Designing a minibinder for a MADS-box domain-containing protein

How does a small helical protein grip a surface where charged, polar and greasy side chains lie side by side? Covering the greasy ones is favorable, but any polar group that loses its water needs a new partner. That is the problem for this 71-residue minibinder and its target, a MADS-box domain-containing protein from Ajellomycetaceae.

Target sequence: MEWPQLTLEDNQPNLLQGPAELTSSPDFTANDEVWMSHQSRKRLPPHQGIVQRRRRRRQCLFRKIVEYTDGNEAQVYILIDIHGQYFILNTDSSGTWPPSEEQIEKHYPHTVRKTYKDYQASSKKRRGRRETLFRKSVEYSDKCSADVSVIIYVNNRYLTLYTNGNPPPSVEQTVRLLNPV

Starting binder: NVTEEQREEAQEELTYILYPIKELAKDTGESADEVLQEALQNKEYYQVLKKIAKRVPDLYEEFLERVEALN

Predicted complex (target, then binder):
């Protein structure tokens, strides 16, 4: 199937030839017109490299999670939401984990709830590999404009960090979003 | 042939193109289609969209549907 909606096949868009000189008359006002024209022409943000930088940061974060679970008897689930696109790492391969938020809330010993404020740059820096994971998750959220949700299960206890304060979509909801009906 | 990783990267690229289109259309009152035409005149956006349309045409068609839905 061809792509009729992309009418600019292999041709370099000649539409770049749009005149920038909407200069009316006097050159003495040209700065304002040029400035307005430049602002209008740069209405779209730069795109090159942004996705690659976000992917590299994400890969680093996921690698640290894997390293944490390799060094501990732990399970980690992380969901990153960037503008409705989900990126998920789940160290459990069973397909049945993590449990629902209700089950996490009811778990004993009680779940440790971390917050965005606990790991802001101005916050007191606590040591430890798990604290580093939470701190890096907030850093990713800040630098990549993402919502990050982390669920850790270790020593029969859950720890969570939801950077926007809300639990992630359920596993069922994420499946529906990735495979719409 | 496209690997699953290449497909995921294409989806991520399309999302980062869709987001500026949505925000600009919202801020200016222009249709998303008008903003998409402007994006096709931007070399960075055009080259990404052209590559994706060629390599993963189903994702490109889905992207166009998402743009139309913003109108």

All structures and binding effects here come from computation, not from experiment. In each step a script makes one or more swaps in the best binder so far, called the parent.

Step 1. What happens when the binder's Glu13, in helix 1, changes to Lys?

Prediction: The variant ranks lower. The charge is reversed, but neither version has a reliable placement on the target, so contacts cannot explain the result.

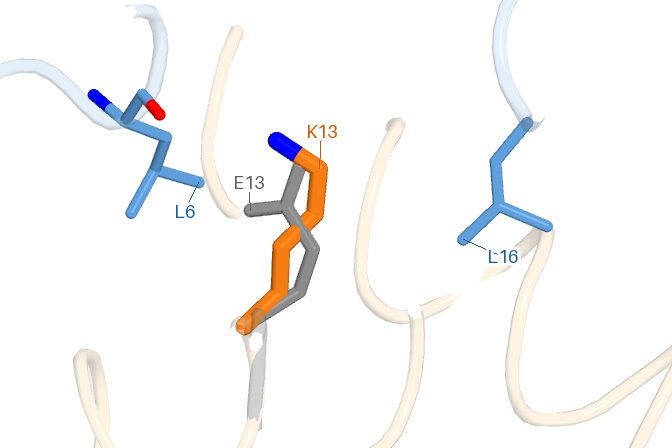
Glu13 to Lys near target Leu6 and Leu16, with the old side chain gray, the new one orange and target residues blue. Dashes in these pictures mark polar contacts in a single prediction; the text goes by what most predictions agree on, which may be fewer bonds.

Step 2. How does Leu24 to His, also in helix 1, fare?

Prediction: It ranks lower. A greasy side chain becomes a polar ring, and the binder's position is uncertain both before and after.

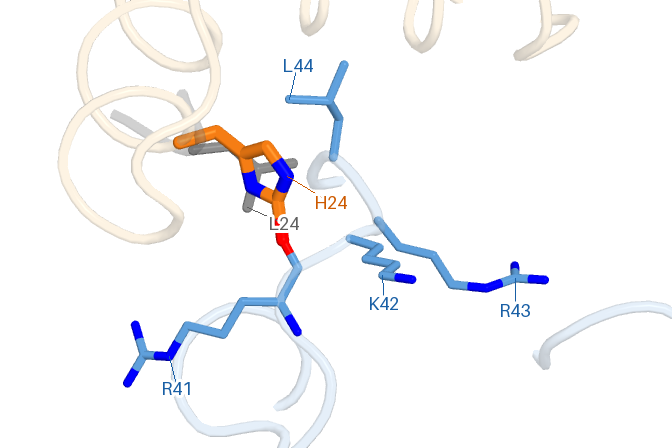
Leu24 to His beside target Arg41, Lys42, Arg43 and Leu44.

Step 3. What about Ala53 to Leu in helix 3?

Prediction: The larger side chain ranks lower, again with no dependable interface to interpret.

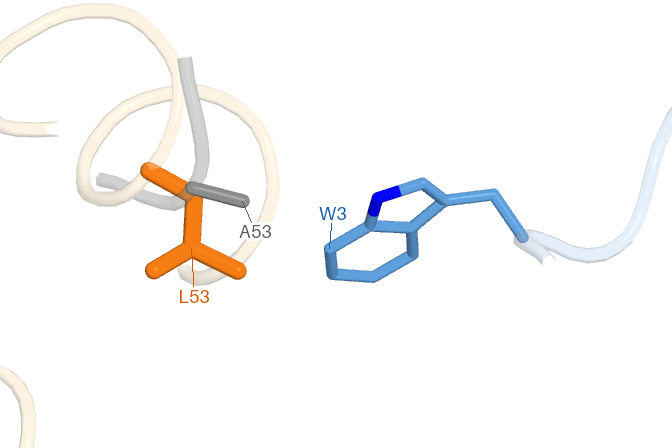
Ala53 to Leu, overlaid near target Trp3.

Step 4. What comes of pairing Lys50 to Tyr with Ala53 to Ile in helix 3?

Prediction: The pair ranks lower, and the starting design remains the parent. Removing a charge and adding bulk leaves the placement unresolved.

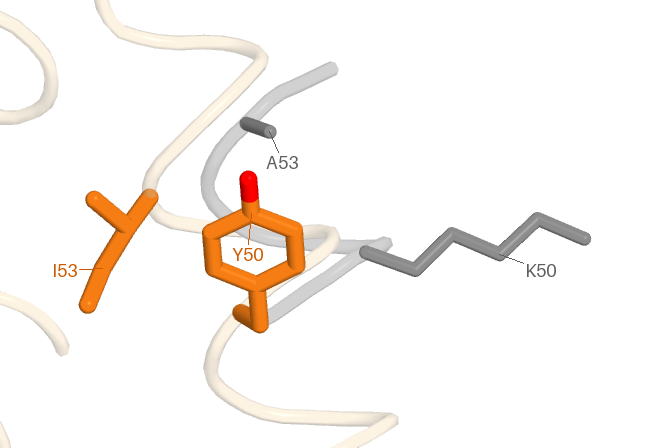
An overlay of Lys50 to Tyr and Ala53 to Ile, with no target residue close enough to draw.

Step 5. What does Tyr16 to Gln do in helix 1?

Prediction: This design ranks higher and becomes the parent. The binder now has a credible pose, with Gln16 resting against target Val51 and Arg54 and hydrogen bonding to that arginine. A slim, flexible amide probably suits this partly polar spot better than a bulky ring.

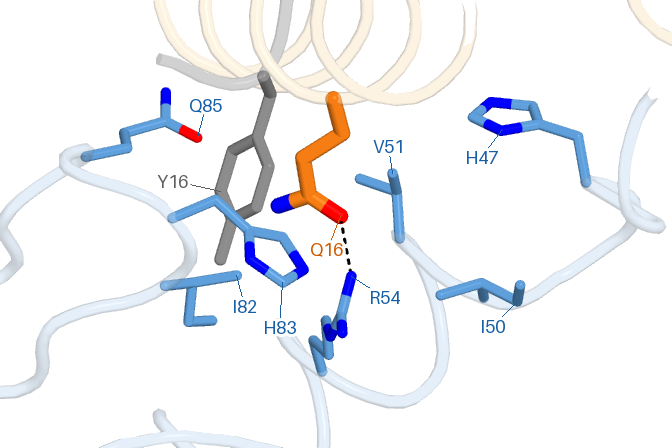
Tyr16 to Gln among target His47, Val51, Arg54 and His83.

Step 6. How do Glu38 to Ser in helix 2 and Tyr45 to Val in helix 3 fare together?

Prediction: They rank far lower. In the parent, Glu38 forms a salt bridge with target Arg43, while Tyr45 lies against target Leu44 and His47 and hydrogen bonds to the backbone of target Pro45. The shorter replacements probably cannot reach these partners, and the pose becomes uncertain. Either swap could be responsible.

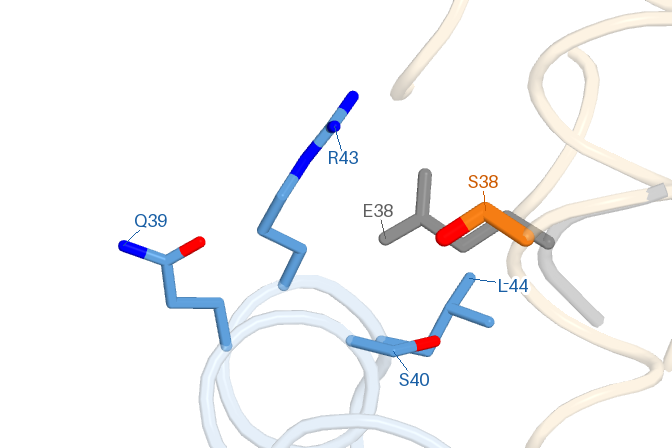
Glu38 to Ser, overlaid near target Ser40, Arg43 and Leu44.

Step 7. What follows from Glu9 to Tyr in helix 1?

Prediction: The variant ranks far higher, and Tyr9 is carried forward. Glu9 hydrogen bonds to target Gln52 and touches Arg55, whereas the ring spreads across target Trp3, Val51, Gln52 and Arg55. The binder also shifts, bringing its Ala10, Tyr46 and Lys51 against target Trp3, Leu15 and Leu6, respectively. The gain may reflect both the broader packing and the new position.

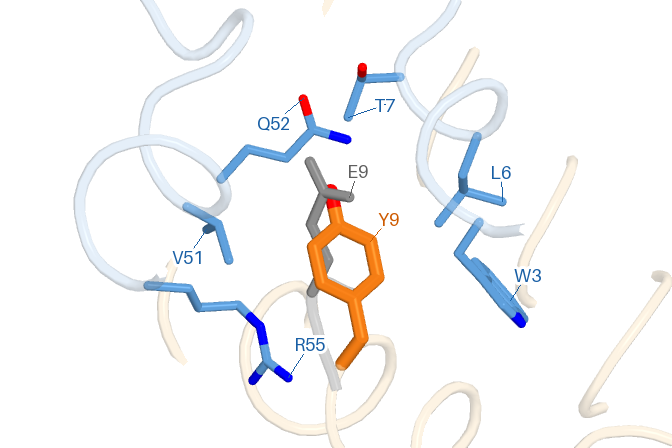
Glu9 to Tyr with target Trp3, Val51, Gln52 and Arg55.

Step 8. What is the effect of Glu13 to Asp in helix 1?

Prediction: It ranks far lower. The parent's Glu13 hydrogen bonds to target His47 and leans on target Val51, but with Asp the binder has no reliable placement. Asp keeps the charge and is one carbon shorter, which suggests that reach matters.

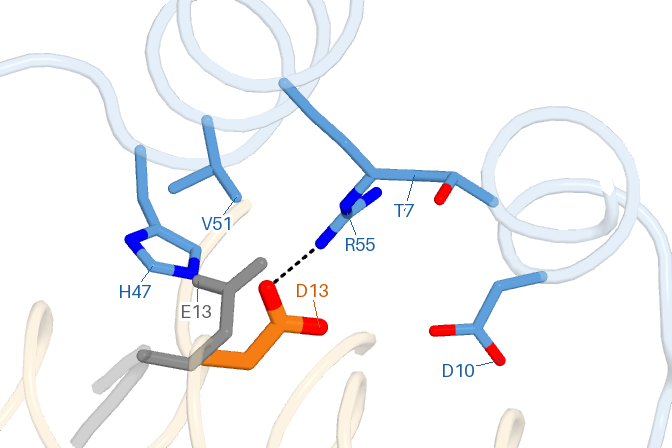
Glu13 to Asp near target His47, Val51 and Arg55.

Step 9. What if helix 1 takes both Pro20 to Asn and Leu24 to His?

Prediction: The pair ranks higher, and both swaps enter the parent. Asn20 touches target Pro45 as the proline does. His24 retains leucine's contacts with target Arg43 and Leu44 and adds a hydrogen bond to the Arg43 backbone. As the pose adjusts, binder Glu12 gains packing and a salt bridge with target Arg54, and binder Thr15 hydrogen bonds to target Gln85. Binder Tyr46 and Ile52 leave target Leu15 and Trp3, respectively.

Recall that His24 alone ranks lower in step 2. It may help only once an interface exists, or removing proline from the helix may supply the benefit.

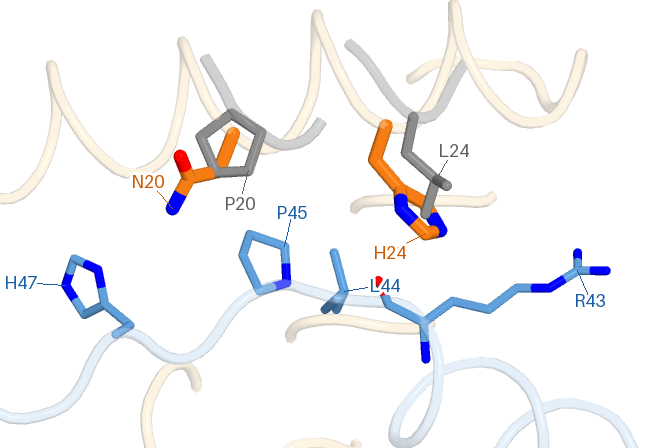
Pro20 to Asn and Leu24 to His beside target Arg43, Leu44, Pro45 and His47.

Step 10. How does helix 3 respond to Tyr45 to Gly with Lys54 to Gln?

Prediction: The result ranks far lower, and its pose is uncertain. Glycine removes the ring that meets the target loop from Leu44 to His47, and it can loosen a helix. Binder Lys54 has no lasting target contact, so losing Tyr45 is the likelier cause, though it is not tested alone.

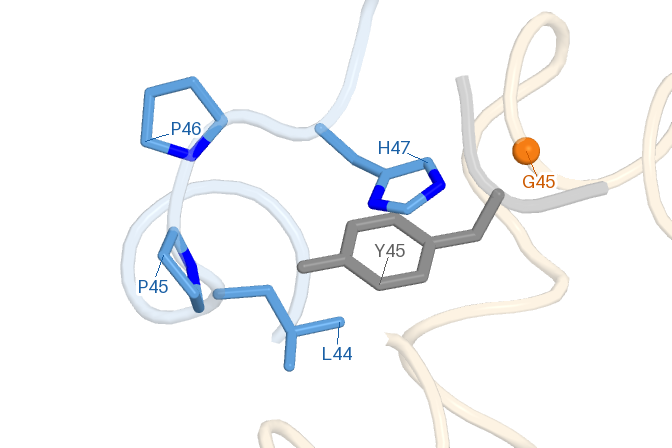
Tyr45 to Gly, overlaid near target Leu44, Pro45, Pro46 and His47.

Step 11. Where does Glu12 to Asp, in helix 1, leave the design?

Prediction: It ranks far lower than the parent. Glu12 makes salt bridges with target Arg54, Arg55 and Arg58 and nestles against target Val51 and Phe87. With Asp, no trustworthy pose emerges. The shorter acid presumably cannot carry its charge as far into the arginine cluster.

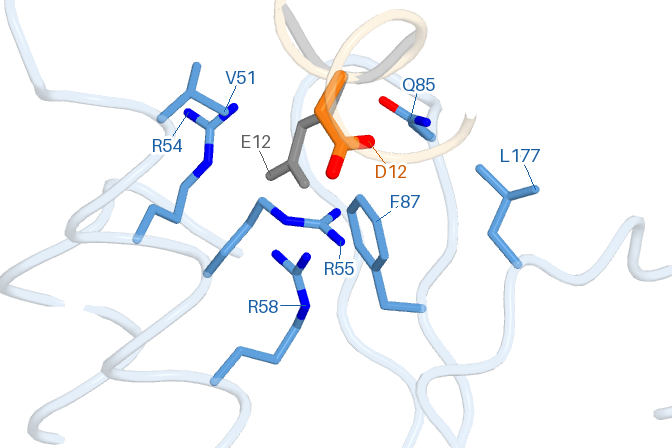
Glu12 to Asp, overlaid among target Val51, Arg54, Arg55, Arg58 and Phe87.

Step 12. What does Lys51 to Gly do in helix 3?

Prediction: Glycine ranks lower. Lys51 lies against target Trp3, which glycine hardly reaches, although a shift brings binder Ile52 onto that ring. The cost may come from losing lysine's long hydrocarbon stem or from a more flexible helix.

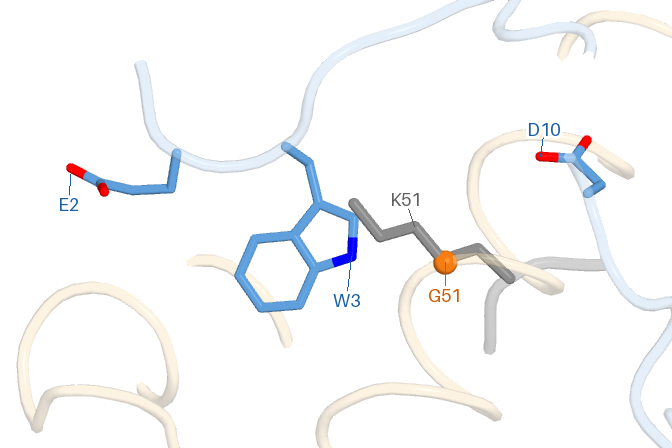
Lys51 to Gly near target Glu2, Trp3 and Asp10.

Step 13. How about Gln41 to Ile in helix 2?

Prediction: This swap ranks far lower, and the binder's placement becomes doubtful. Gln41 only grazes target Arg41, so the contacts do not explain so large a fall.

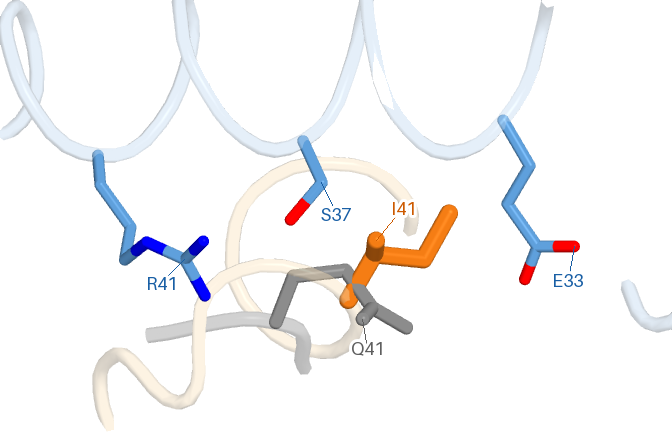
Gln41 to Ile, overlaid near target Glu33, Ser37 and Arg41.

Step 14. What happens with Ala39 to Ile and Gln41 to Lys, both in helix 2?

Prediction: The design ranks about level with the parent, which is kept. Ile39 presses on target Leu44, which alanine only brushes, and Lys41 trades a faint contact with target Arg41 for one with target Phe28. A shift also brings binder Asn42 to target Leu44 and binder Tyr60 to target Leu15. Extra contact need not improve predicted binding.

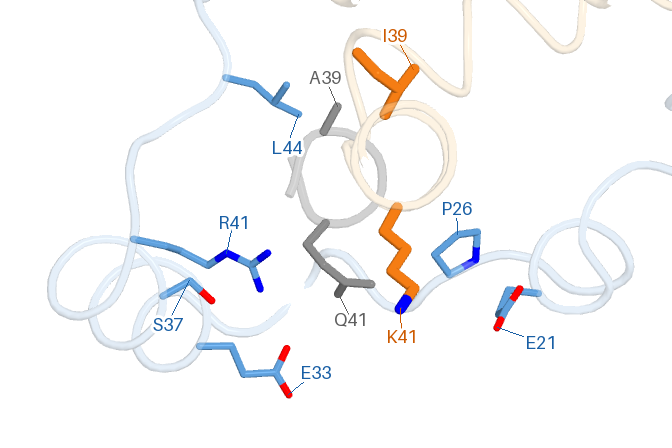
Ala39 to Ile and Gln41 to Lys with target Glu33, Ser37, Arg41 and Leu44.

Step 15. What comes of Ala10 to Asp with Gln16 to Phe in helix 1?

Prediction: Together they rank far lower. Binder position 10 has no steady target partner in either form. Phe16 packs more widely, reaching target Ile50, but cannot make glutamine's hydrogen bonds to target Arg54 and His83. The pose moves, and binder Glu12 loses its hold on target Arg54. This fits step 5 in suggesting that a ring suits position 16 poorly, although Asp10 may contribute.

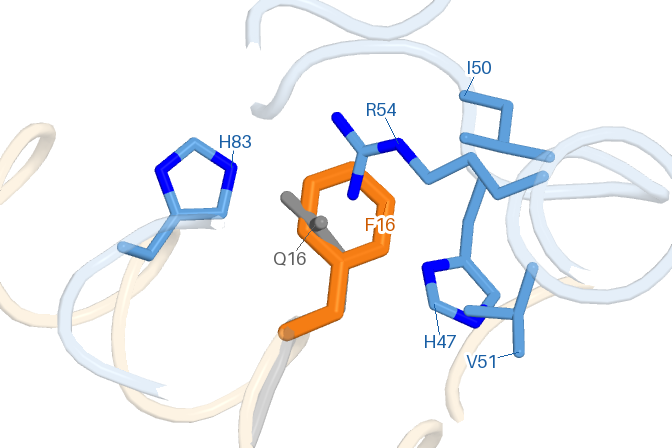
Gln16 to Phe, overlaid among target His47, Ile50, Val51, Arg54 and His83.

Step 16. How do Gln6 to Glu and Tyr9 to Glu fare in helix 1?

Prediction: They rank about the same, and the parent stays. Both positions lose contact with target Trp3, but Glu9 still hydrogen bonds to target Gln52 and touches target Arg55. In the shifted pose, binder Glu13 also bonds to that glutamine. Despite step 7, tyrosine is replaceable in this setting, perhaps because polar contacts offset the lost packing.

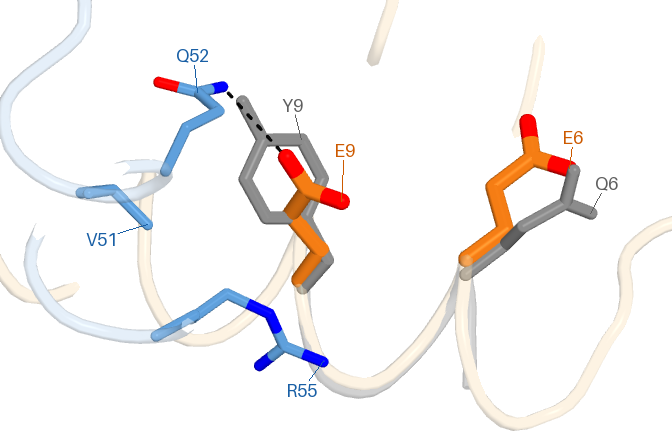
Gln6 to Glu and Tyr9 to Glu with target Val51, Gln52 and Arg55.

Step 17. What results from Glu13 to Tyr with Gln16 to Asn in helix 1?

Prediction: The variant ranks far lower and has no dependable pose. In the parent, both residues lie on target Val51, with Glu13 hydrogen bonding to target His47 and Gln16 to target Arg54 and His83. A bulky ring and a shorter amide could each disturb this network, and their effects cannot be separated.

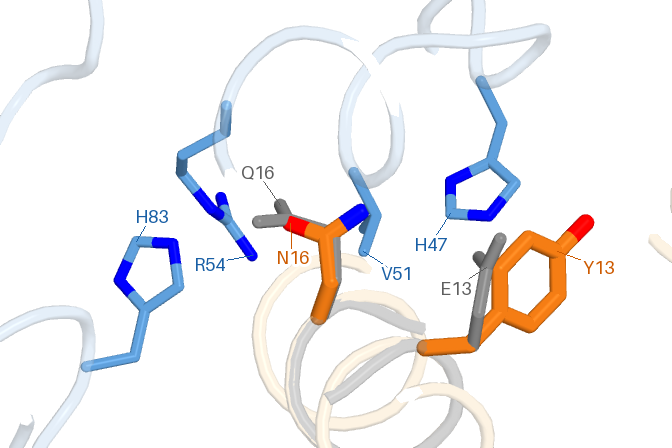
Glu13 to Tyr and Gln16 to Asn, overlaid near target His47, Val51, Arg54 and His83.

The best design overall comes from step 9 and carries Glu9 to Tyr, Tyr16 to Gln, Pro20 to Asn and Leu24 to His. It ranks far higher than the start, and its interface is predicted with confidence.

Final binder: NVTEEQREYAQEELTQILYNIKEHAKDTGESADEVLQEALQNKEYYQVLKKIAKRVPDLYEEFLERVEALN

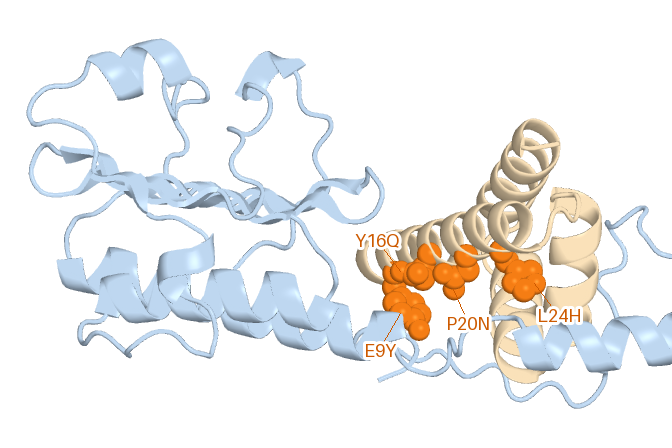
The final complex, with the target pale blue, the binder pale orange and side chains that differ from the start as orange spheres.

What, then, does this target want? The predictions favor a binder whose helix 1 presents long polar side chains around target Val51: Glu12 for the target's arginine cluster, Glu13 for target His47, and Gln16 for target Arg54 and His83. Binder position 9 should reach target Gln52 and Arg55. Tyr does so while also covering target Trp3, though Glu does about as well when paired with Glu6 in the final background.

Along the target loop, the predictions favor binder Asn20 and His24 as a pair, and keeping Tyr45 with its packing and backbone hydrogen bond. They also favor a long side chain such as binder Lys51 against target Trp3. They disfavor shortening the binder's acids at 12 and 13, placing an aromatic ring at 16 or Ile at 41, and trimming 45 or 51, although the evidence at 45 comes only from paired swaps.